Fitting an antibody to an acidic site on a DUF5615 protein

How can a binder cover exposed hydrophobic side chains when carboxylates, which are costly to take out of water unpaired, lie among them? This was the problem posed by a site on a DUF5615 domain-containing protein from the PVC group. Every structure and outcome below is a computed estimate, and none was measured.

Target: MSEIRLYVDEDASEGAVIVALRARGIDVVTTAETGHLGVADADQLAWATEQERVLYTFNVRDFARLHGEYLSKGLRHCGIVVLPDQHCSTREKIRRVARFIRSKTAEDMSGHMEYL

Starting antibody Fv: VH: EVQLVESGGGLVQPGGSLRLSCAASGFIFSVNEMNWVRQAPGKGLEWVGEIRSRLYSGTTHYAESVKGRFTISRDDSKNSLYLQMNSLKTEDTAVYYCARMDIRYRGRGGQLKAIDPWGQGTTVTVSS VL: DIVMTQTPLSLSVTPGQPASISCKSSQSVLSSKGNNHLNWVLQKPGQSPQRLIYEVSNRFSGVPDRFSGSGSGTDFTLKISRVEAEDVGVYYCMQLYGLITFGQGTKLEIK

The two are predicted to dock like this:
């Protein structure tokens, strides 16, 4: 059972959230840190999968479509976690993500999409 | 299983052309950087060139000894890497290997870099 | 280009004895994030290169624990604690910090 490692897309990589998650010992990599700004969502998901990371995003619609495409083609990603209410407080985002990390394993997220 | 298989080697005269292929499996080819490495008979390993993933627009770089004569390309839909060799010289005689640059990211932008896997190689002989 | 220099270029070792190979780079291969991008590969007679160690000291799966790597910046060492017959071949260090370059190779033989 492995701990979840996150890959955070550009819109979801809020500084206070990233700092707080790292302070909790969560392995987090952001799109900016990899130089993948402006890269298509499909390539972001493929890359996150190659890194064995769960992709954390605000973008429900695009990643739900990509998830459906993976399922229809018999392909697997390493997980997608979506925060649909991107306008909730920073504290609430940290709480939801931290609770998610405590409740799931990397193996649980393989091929799955989770809503926070 | 992660695997690379080269093909297309053979005997060619100086000034001729040859195209090598590398078939990839067991990993997501489209987001991985790929390399060609060669080894002349009795000599050490020599880097030939790289092609970055589509995340970096497939940018290529070449060793000075092959620049202008060799072209690296990829077809992500076929999980295939190619080396087009033109204006071949006797000093291009070598076993040619394809190899993946495997980059794993750590938090705060750190990277772990490895060459894994290596192909088995294909032999190119440039001789009159 | 970053020049990689290996010493010795040839090494003859009695079975069961240790071996040590030095690799020096003309400039640092240490990233701003604290990672040294230095690999070791082994090429056994008649075979393609095979992975051995990545990032200075990390053994790939299946590599015996008698192999160890150390070093930082410009100076790196590969050690074999007890050389076995299957260890015969040519050892290369390579840097992955810039455009890939290799050391000249160190041929390991059993005497």
């Amino acid at each position: 059972m492995s701990e979840i490692r996150l890959y955070v897309d550009e819109d979801a990589s809020e500084g206070a959230v990233i700092v707080a998650l790292r302070a909790r010992g969560i392995d987090v990599v952001t799109t900016a840190e990899t130089g993948h700004l402006g890269v298509a969502d499909a390539d972001q998901l493929a890359w996150a999968t190659e890194q064995e990371r769960v992709l954390y995003t605000f973008n429900v619609r695009d990643f739900a479509r990509l998830h459906g495409e993976y399922l229809s083609k018999g392909l697997r990603h390493c997980g997608i976690v979506v925060l649909p209410d991107q306008h909730c407080s920073t504290r609430e985002k940290i709480r939801r993500v931290a609770r998610f990390i405590r409740s799931k394993t990397a193996e649980d997220m393989s091929g799955h999409m989770e809503y926070l | 299983e992660v695997q690379l298989v080269e093909s297309g080697g053979g005997l060619v005269q100086p000034g001729g052309s040859l195209r090598l292929s590398c078939a990839a499996s067991g990993f997501i080819f489209s987001v991985n950087e790929m390399n060609w490495v060669r080894q002349a008979p009795g000599k050490g390993l020599e880097w030939v060139g790289e092609i970055r993933s589509r995340l970096y627009s497939g940018t290529t770089h070449y060793a000075e000894s092959v620049k202008g004569r060799f072209t690296i390309s990829r077809d992500d839909s076929k999980n295939s890497l190619y080396l087009q060799m033109n204006s071949l010289k006797t000093e291009d005689t070598a076993v040619y290997y394809c190899a993946r640059m495997d980059i794993r990211y750590r938090g705060r932008g750190g990277q772990l870099k490895a060459i894994d896997p290596w192909g088995q190689g294909t032999t190119v002989t440039v001789s009159s | 280009d970053i020049v990689m220099t290996q010493t010795p270029l040839s090494l003859s070792v009695t079975p069961g004895q240790p071996a040590s190979i030095s690799c020096k780079s003309s400039q640092s291969v240490l990233s701003s994030k604290g990672n040294n991008h230095l690999n070791w590969v082994l090429q056994k007679p008649g075979q393609s290169p095979q992975r051995l160690i990545y990032e200075v000291s990390n053994r790939f799966s299946g590599v015996p624990d008698r192999f160890s790597g150390s070093g930082s910046g410009t100076d790196f060492t590969l050690k074999i604690s007890r050389v076995e017959a299957e260890d015969v071949g040519v050892y290369y260090c390579m840097q992955l910090y810039g455009l890939i370059t290799f050391g000249q190779g160190t041929k390991l033989e059993i005497k």

H: and L: mark the antibody's heavy and light chains, each numbered sequentially; target residues carry no prefix. Initially, H:Ile28 and H:Val31 in CDR-H1 lay against the helix bearing Glu50. In CDR-H2, H:Arg54 paired with Asp43, and H:Leu55 covered His36, Val39 and Trp47. In CDR-H3, H:Arg104 paired with Glu50, and H:Tyr105 rested on Val29, Thr34 and Trp47. Each mutant was built on the best design so far, the incumbent.

With H:Asn32→His + H:Gly107→Glu + H:Arg108→Asp, predicted affinity fell far below the starting design's. H:Asn32 had touched Glu50, and H:Arg108 had lain against the like-charged Arg22. No reliable pose emerged, but two new carboxylates near Asp27 may have outweighed any relief of that repulsion.

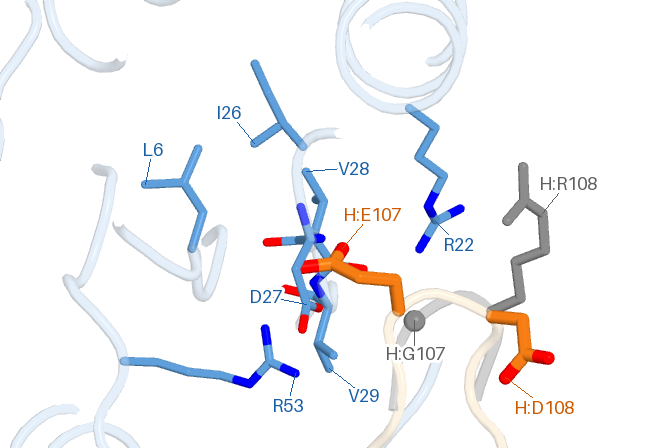
H:Gly107→Glu + H:Arg108→Asp overlaid on the earlier pose, with old side chains gray, new ones orange and target residues, including Arg22 and Asp27, blue. Throughout, dashed lines are the polar contacts of just the one model drawn; the discussion ignores those that don't recur across predictions.

Against the target, the H:Phe27→Leu + H:Val31→Tyr + H:Arg104→Asn form was predicted to perform far worse than the incumbent. It could not be placed confidently. Asparagine could not preserve the salt bridge to Glu50, and tyrosine may have crowded valine's place against Ala46 and Trp47.

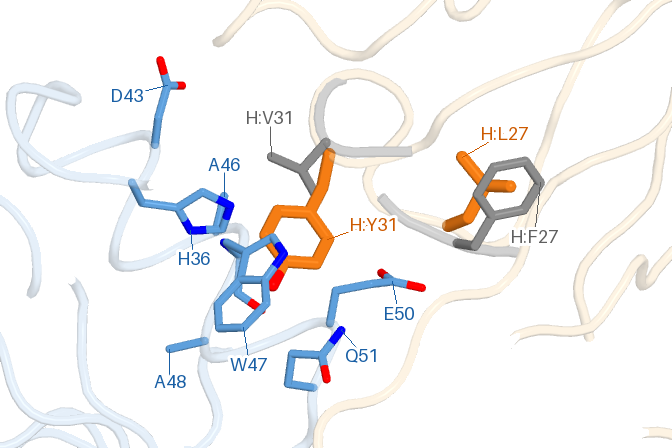
H:Val31→Tyr + H:Phe27→Leu overlaid on the earlier pose near Ala46, Trp47 and Glu50.

H:Phe27→Arg + H:Leu55→Asn + H:Gly109→Ala was predicted to reduce affinity sharply. The pose became uncertain. H:Phe27 and H:Gly109 had only grazed the target, so suspicion fell on the polar amide replacing leucine against Val39 and Trp47.

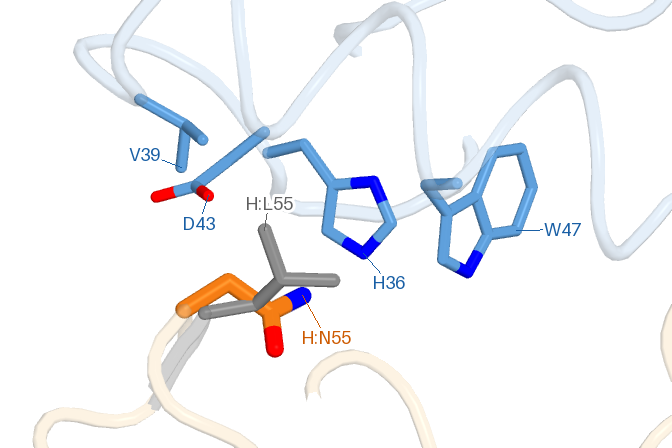
H:Leu55→Asn overlaid on the earlier pose near His36, Val39 and Trp47.

Grafting H:Ile28→Leu + H:Leu55→Phe + H:Gly109→Lys onto the incumbent greatly loosened its modelled grip. H:Ile28 had fitted against Ala46, Thr49 and Glu50. The first two replacements stayed hydrophobic, hinting that shape mattered, but no dependable pose emerged and the lysine could equally have been responsible.

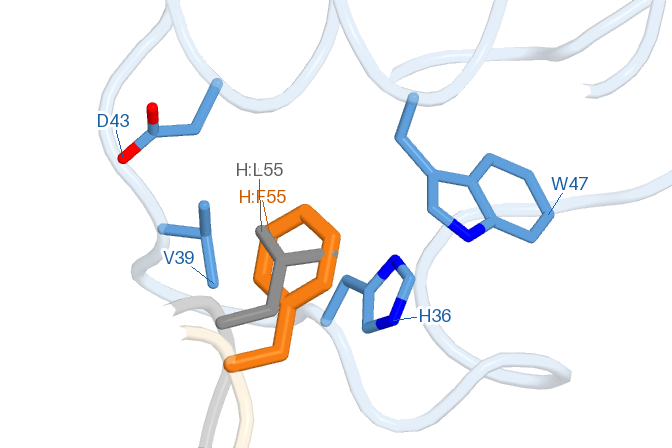
H:Leu55→Phe beside His36, Val39 and Trp47.

With H:Ile103→Val + H:Arg104→Tyr + H:Arg108→Leu, computed affinity was greatly diminished. The binding mode was unresolved. H:Ile103 had bonded to Gln51 through its backbone, as valine also could, so losing the charge pair with Glu50 seemed a likelier cause.

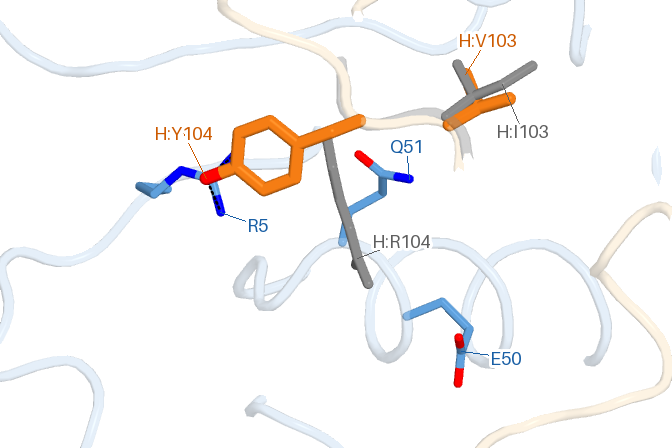
H:Arg104→Tyr + H:Ile103→Val beside Glu50 and Gln51.

The H:Asn32→Lys form was predicted to perform better than the incumbent, and replaced it. Asparagine had merely touched Glu50, whereas lysine added a salt bridge, displacing one from H:Arg100. Its long, flexible chain probably brought a charge to a better position. Elsewhere, H:Tyr56 gained a hydrogen bond to His36, and the H:Gly107 backbone gained one to Asp27.

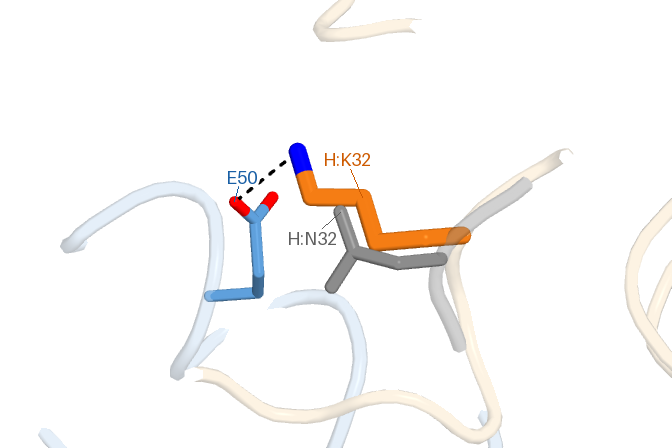
H:Asn32→Lys beside Glu50.

H:Leu55→Ile + H:Tyr105→Gln + H:Gly107→Ser, compared with the new incumbent, was predicted to reduce affinity greatly. Isoleucine and glutamine kept their predecessors' partners, but serine lost the Asp27 bond and H:Tyr56 let go of Thr34 and His36. Glutamine probably also covered Val29 and Trp47 less well than an aromatic ring had.

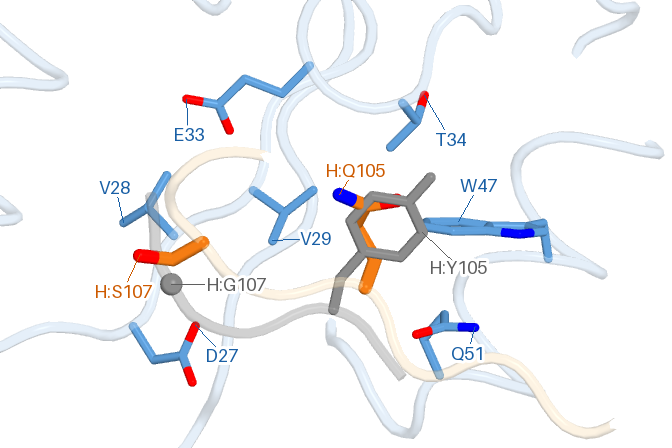
H:Tyr105→Gln + H:Gly107→Ser beside Asp27, Val29, Thr34 and Trp47.

Grafting on H:Leu55→Arg alone severely loosened the modelled grip. No trustworthy pose remained. Even with Asp43 nearby, the patch formed by His36, Val39 and Trp47 apparently could not accommodate a long, charged side chain in place of leucine.

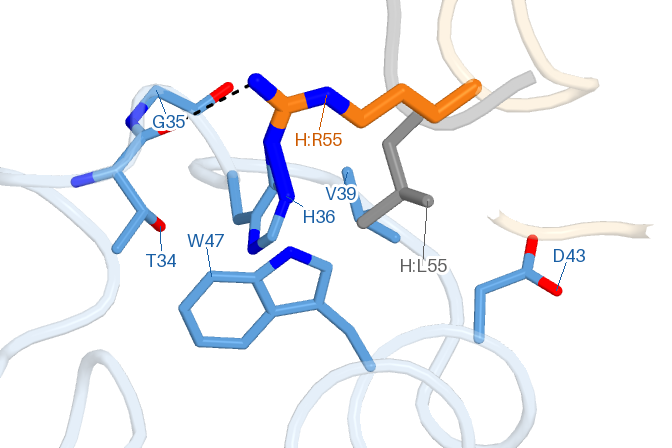
H:Leu55→Arg beside His36, Val39, Asp43 and Trp47.

With H:Ser30→Met + H:Tyr56→His + H:Arg108→Trp, predicted affinity improved, and all three were carried forward. Methionine reached Asp43, where serine had made no lasting contact. Histidine gave up tyrosine's hydrogen bonds but nestled against Gly35 and His36. Tryptophan only brushed the target and lost a backbone bond to Val28, yet removed a positive charge beside Arg22. Any of these could have supplied the gain.

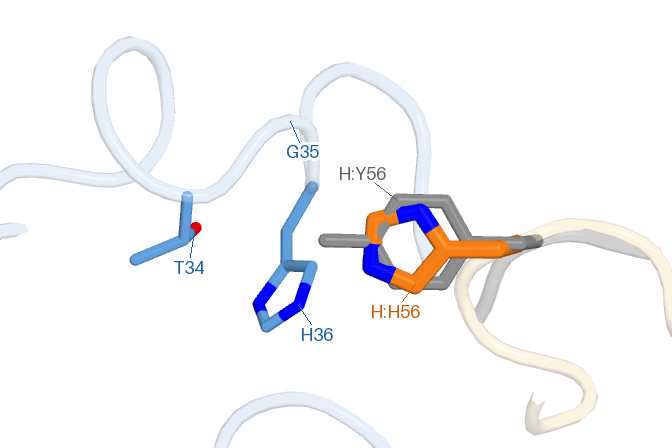
H:Tyr56→His beside Thr34, Gly35 and His36.

The L:His37→Arg form was predicted to perform worse than the incumbent. Neither side chain held a contact with the target. H:His56 slipped off Gly35, but the contacts did not explain why.

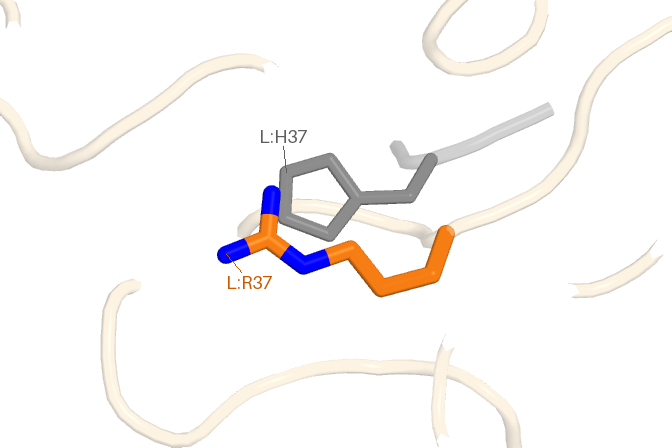
L:His37→Arg, with no target residue close enough to draw.

H:His56→Tyr + H:Ile103→Glu + H:Trp108→Arg was predicted to reduce affinity. Tyrosine exchanged the fit against Gly35 and His36 for a bond to the Thr34 backbone, arginine returned to Arg22, and glutamate kept the backbone bond to Gln51. Renewed repulsion from Arg22 was plausible, as was a penalty for adding acid near an acidic helix.

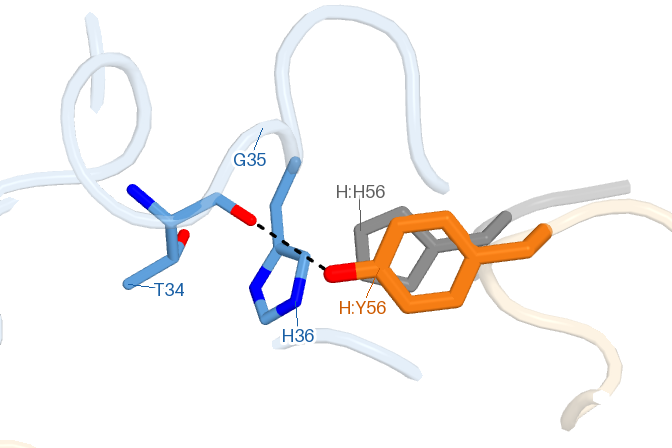
H:His56→Tyr beside Thr34, Gly35 and His36.

Grafting on H:Glu33→Asn + H:Arg106→Asp + H:Lys113→Leu improved the modelled grip, giving a new incumbent. Of these positions only H:106 touched the target, and lightly. However, H:Trp108 now settled onto Gly25 and Ile26 and hydrogen-bonded to the Arg22 backbone, while H:Tyr105 and H:Gly107 lost backbone bonds to Gln51 and Asp27. The benefit was probably indirect, through a repositioned CDR-H3.

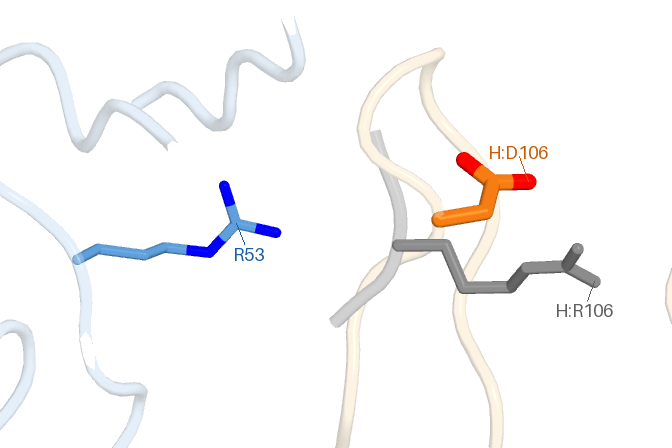
H:Arg106→Asp beside Arg53.

With H:Arg54→Tyr + H:Leu55→Phe + H:Asp102→Met, expected affinity dropped steeply. The complex could not be modelled with confidence. Removing the acid at H:102 near Glu50 might have helped, but the mutant also gave up the Asp43 salt bridge and put a rigid ring in leucine's place.

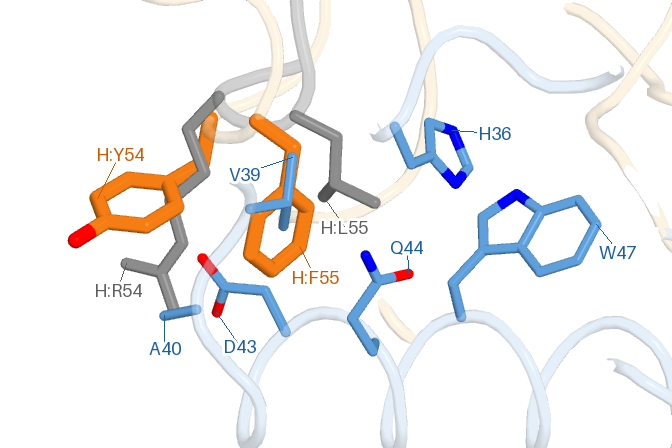
H:Leu55→Phe + H:Arg54→Tyr overlaid on the earlier pose near Val39, Asp43 and Trp47.

The H:His56→Tyr + H:Arg104→Thr + H:Trp108→His form was predicted to perform far worse. Short, neutral threonine lost both the salt bridge and the hydrogen bond to Glu50, and histidine failed to cover tryptophan's footprint on Arg22 and Gly25 through Asp27. Tyrosine's restored bonds to Thr34 and His36 apparently could not compensate.

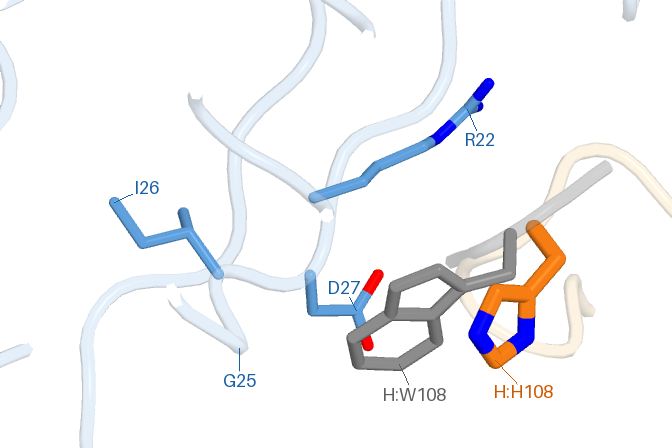
H:Trp108→His beside Arg22, Gly25, Ile26 and Asp27.

H:Arg104→Asn + H:Tyr105→Asn + H:Gly107→Leu was predicted to weaken binding greatly. H:104 lost Glu50, H:105 retained only Val29, and leucine leaned on Asp27 without glycine's backbone bonds to Arg22 and Val28, perhaps because its bulk held the loop away. A new salt bridge from L:Lys33 to the target's Glu33 did not rescue the mutant.

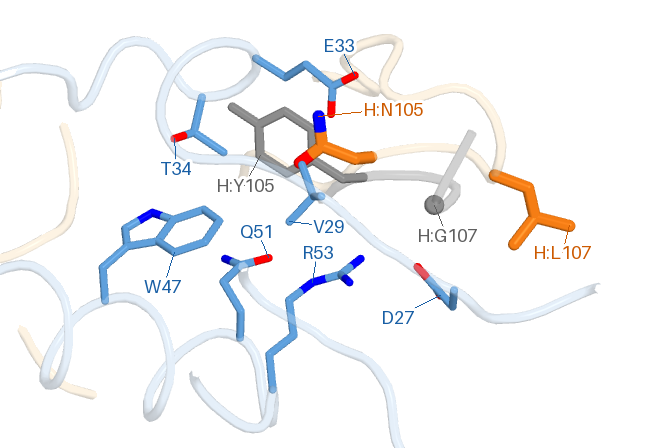
H:Tyr105→Asn + H:Gly107→Leu beside Asp27, Val29, Thr34 and Trp47.

Grafting on H:Leu55→Arg + H:Asp102→Gly + H:Tyr105→Arg drastically loosened the computed grip. No convincing pose was found. Two residues that had covered Trp47 became charged, and the arginine at H:55 had already been damaging by itself.

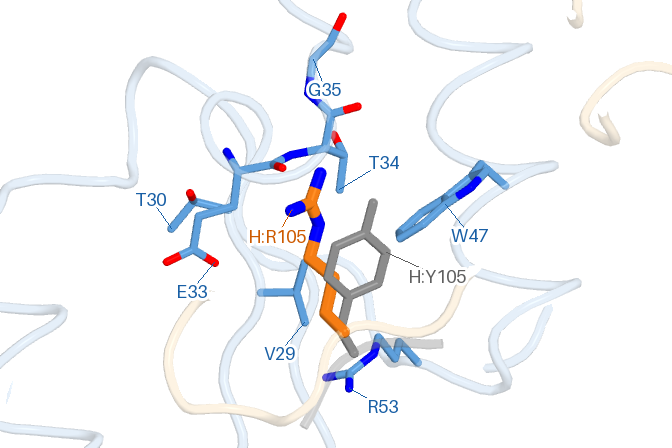
H:Tyr105→Arg overlaid on the earlier pose near Val29, Thr34 and Trp47.

With H:Gly109→Tyr, predicted affinity fell far below the incumbent's. Glycine had only skimmed Arg22 and Glu33, and tyrosine found no stable partner. Although H:Tyr105 gained backbone bonds, H:Gly107 lost Val28, H:Trp108 lost Arg22, and H:Asp106 approached the like-charged Asp27. Glycine probably permitted the loop shape that seated its neighbours.

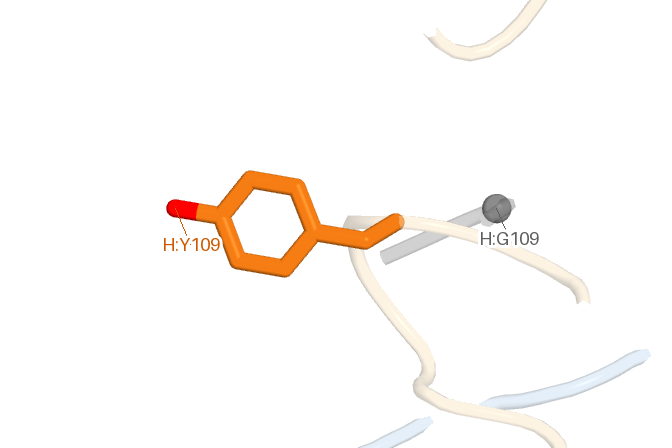
H:Gly109→Tyr, with the old binder overlaid on the new pose and no target residue close enough to draw.

The best design therefore combined H:Ser30→Met + H:Asn32→Lys + H:Glu33→Asn + H:Tyr56→His + H:Arg106→Asp + H:Arg108→Trp + H:Lys113→Leu. It was predicted to bind far better than the start, with a confidently modelled interface.

Final design: VH: EVQLVESGGGLVQPGGSLRLSCAASGFIFMVKNMNWVRQAPGKGLEWVGEIRSRLHSGTTHYAESVKGRFTISRDDSKNSLYLQMNSLKTEDTAVYYCARMDIRYDGWGGQLLAIDPWGQGTTVTVSS VL: DIVMTQTPLSLSVTPGQPASISCKSSQSVLSSKGNNHLNWVLQKPGQSPQRLIYEVSNRFSGVPDRFSGSGSGTDFTLKISRVEAEDVGVYYCMQLYGLITFGQGTKLEIK

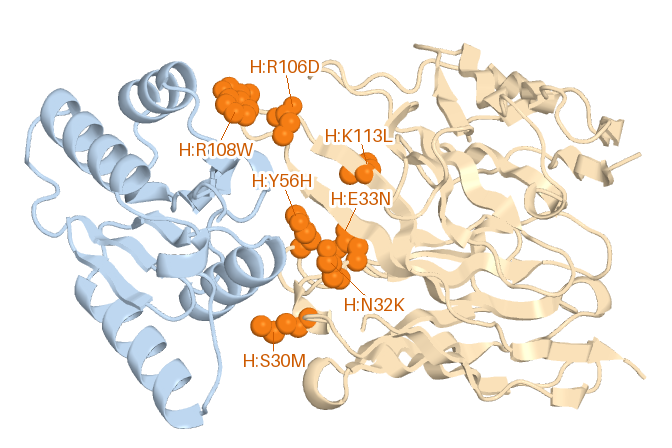
The final complex, with the target pale blue, the binder pale orange and side chains that differ from the start as orange spheres.

Overall, the predictions favored positive side chains facing the acidic helix: H:Lys32 and H:Arg104 at Glu50, and H:Arg54 at Asp43. Around Trp47 they favored compact aliphatic residues, H:Val31 and H:Leu55, together with aromatic H:Tyr105. At the edges they favored H:His56 against Gly35 and His36, and the broad, neutral ring of H:Trp108 beside Arg22. Among the gains, only the lysine's was isolated, so most of these preferences remained inferences from combined replacements.

The changes to avoid, as modelled, were placing charged or small polar groups against Trp47, stripping Asp43 or Glu50 of their arginine partners, and adding side chains at H:Gly107 or H:Gly109, where CDR-H3 appeared to need glycine's small size and backbone freedom.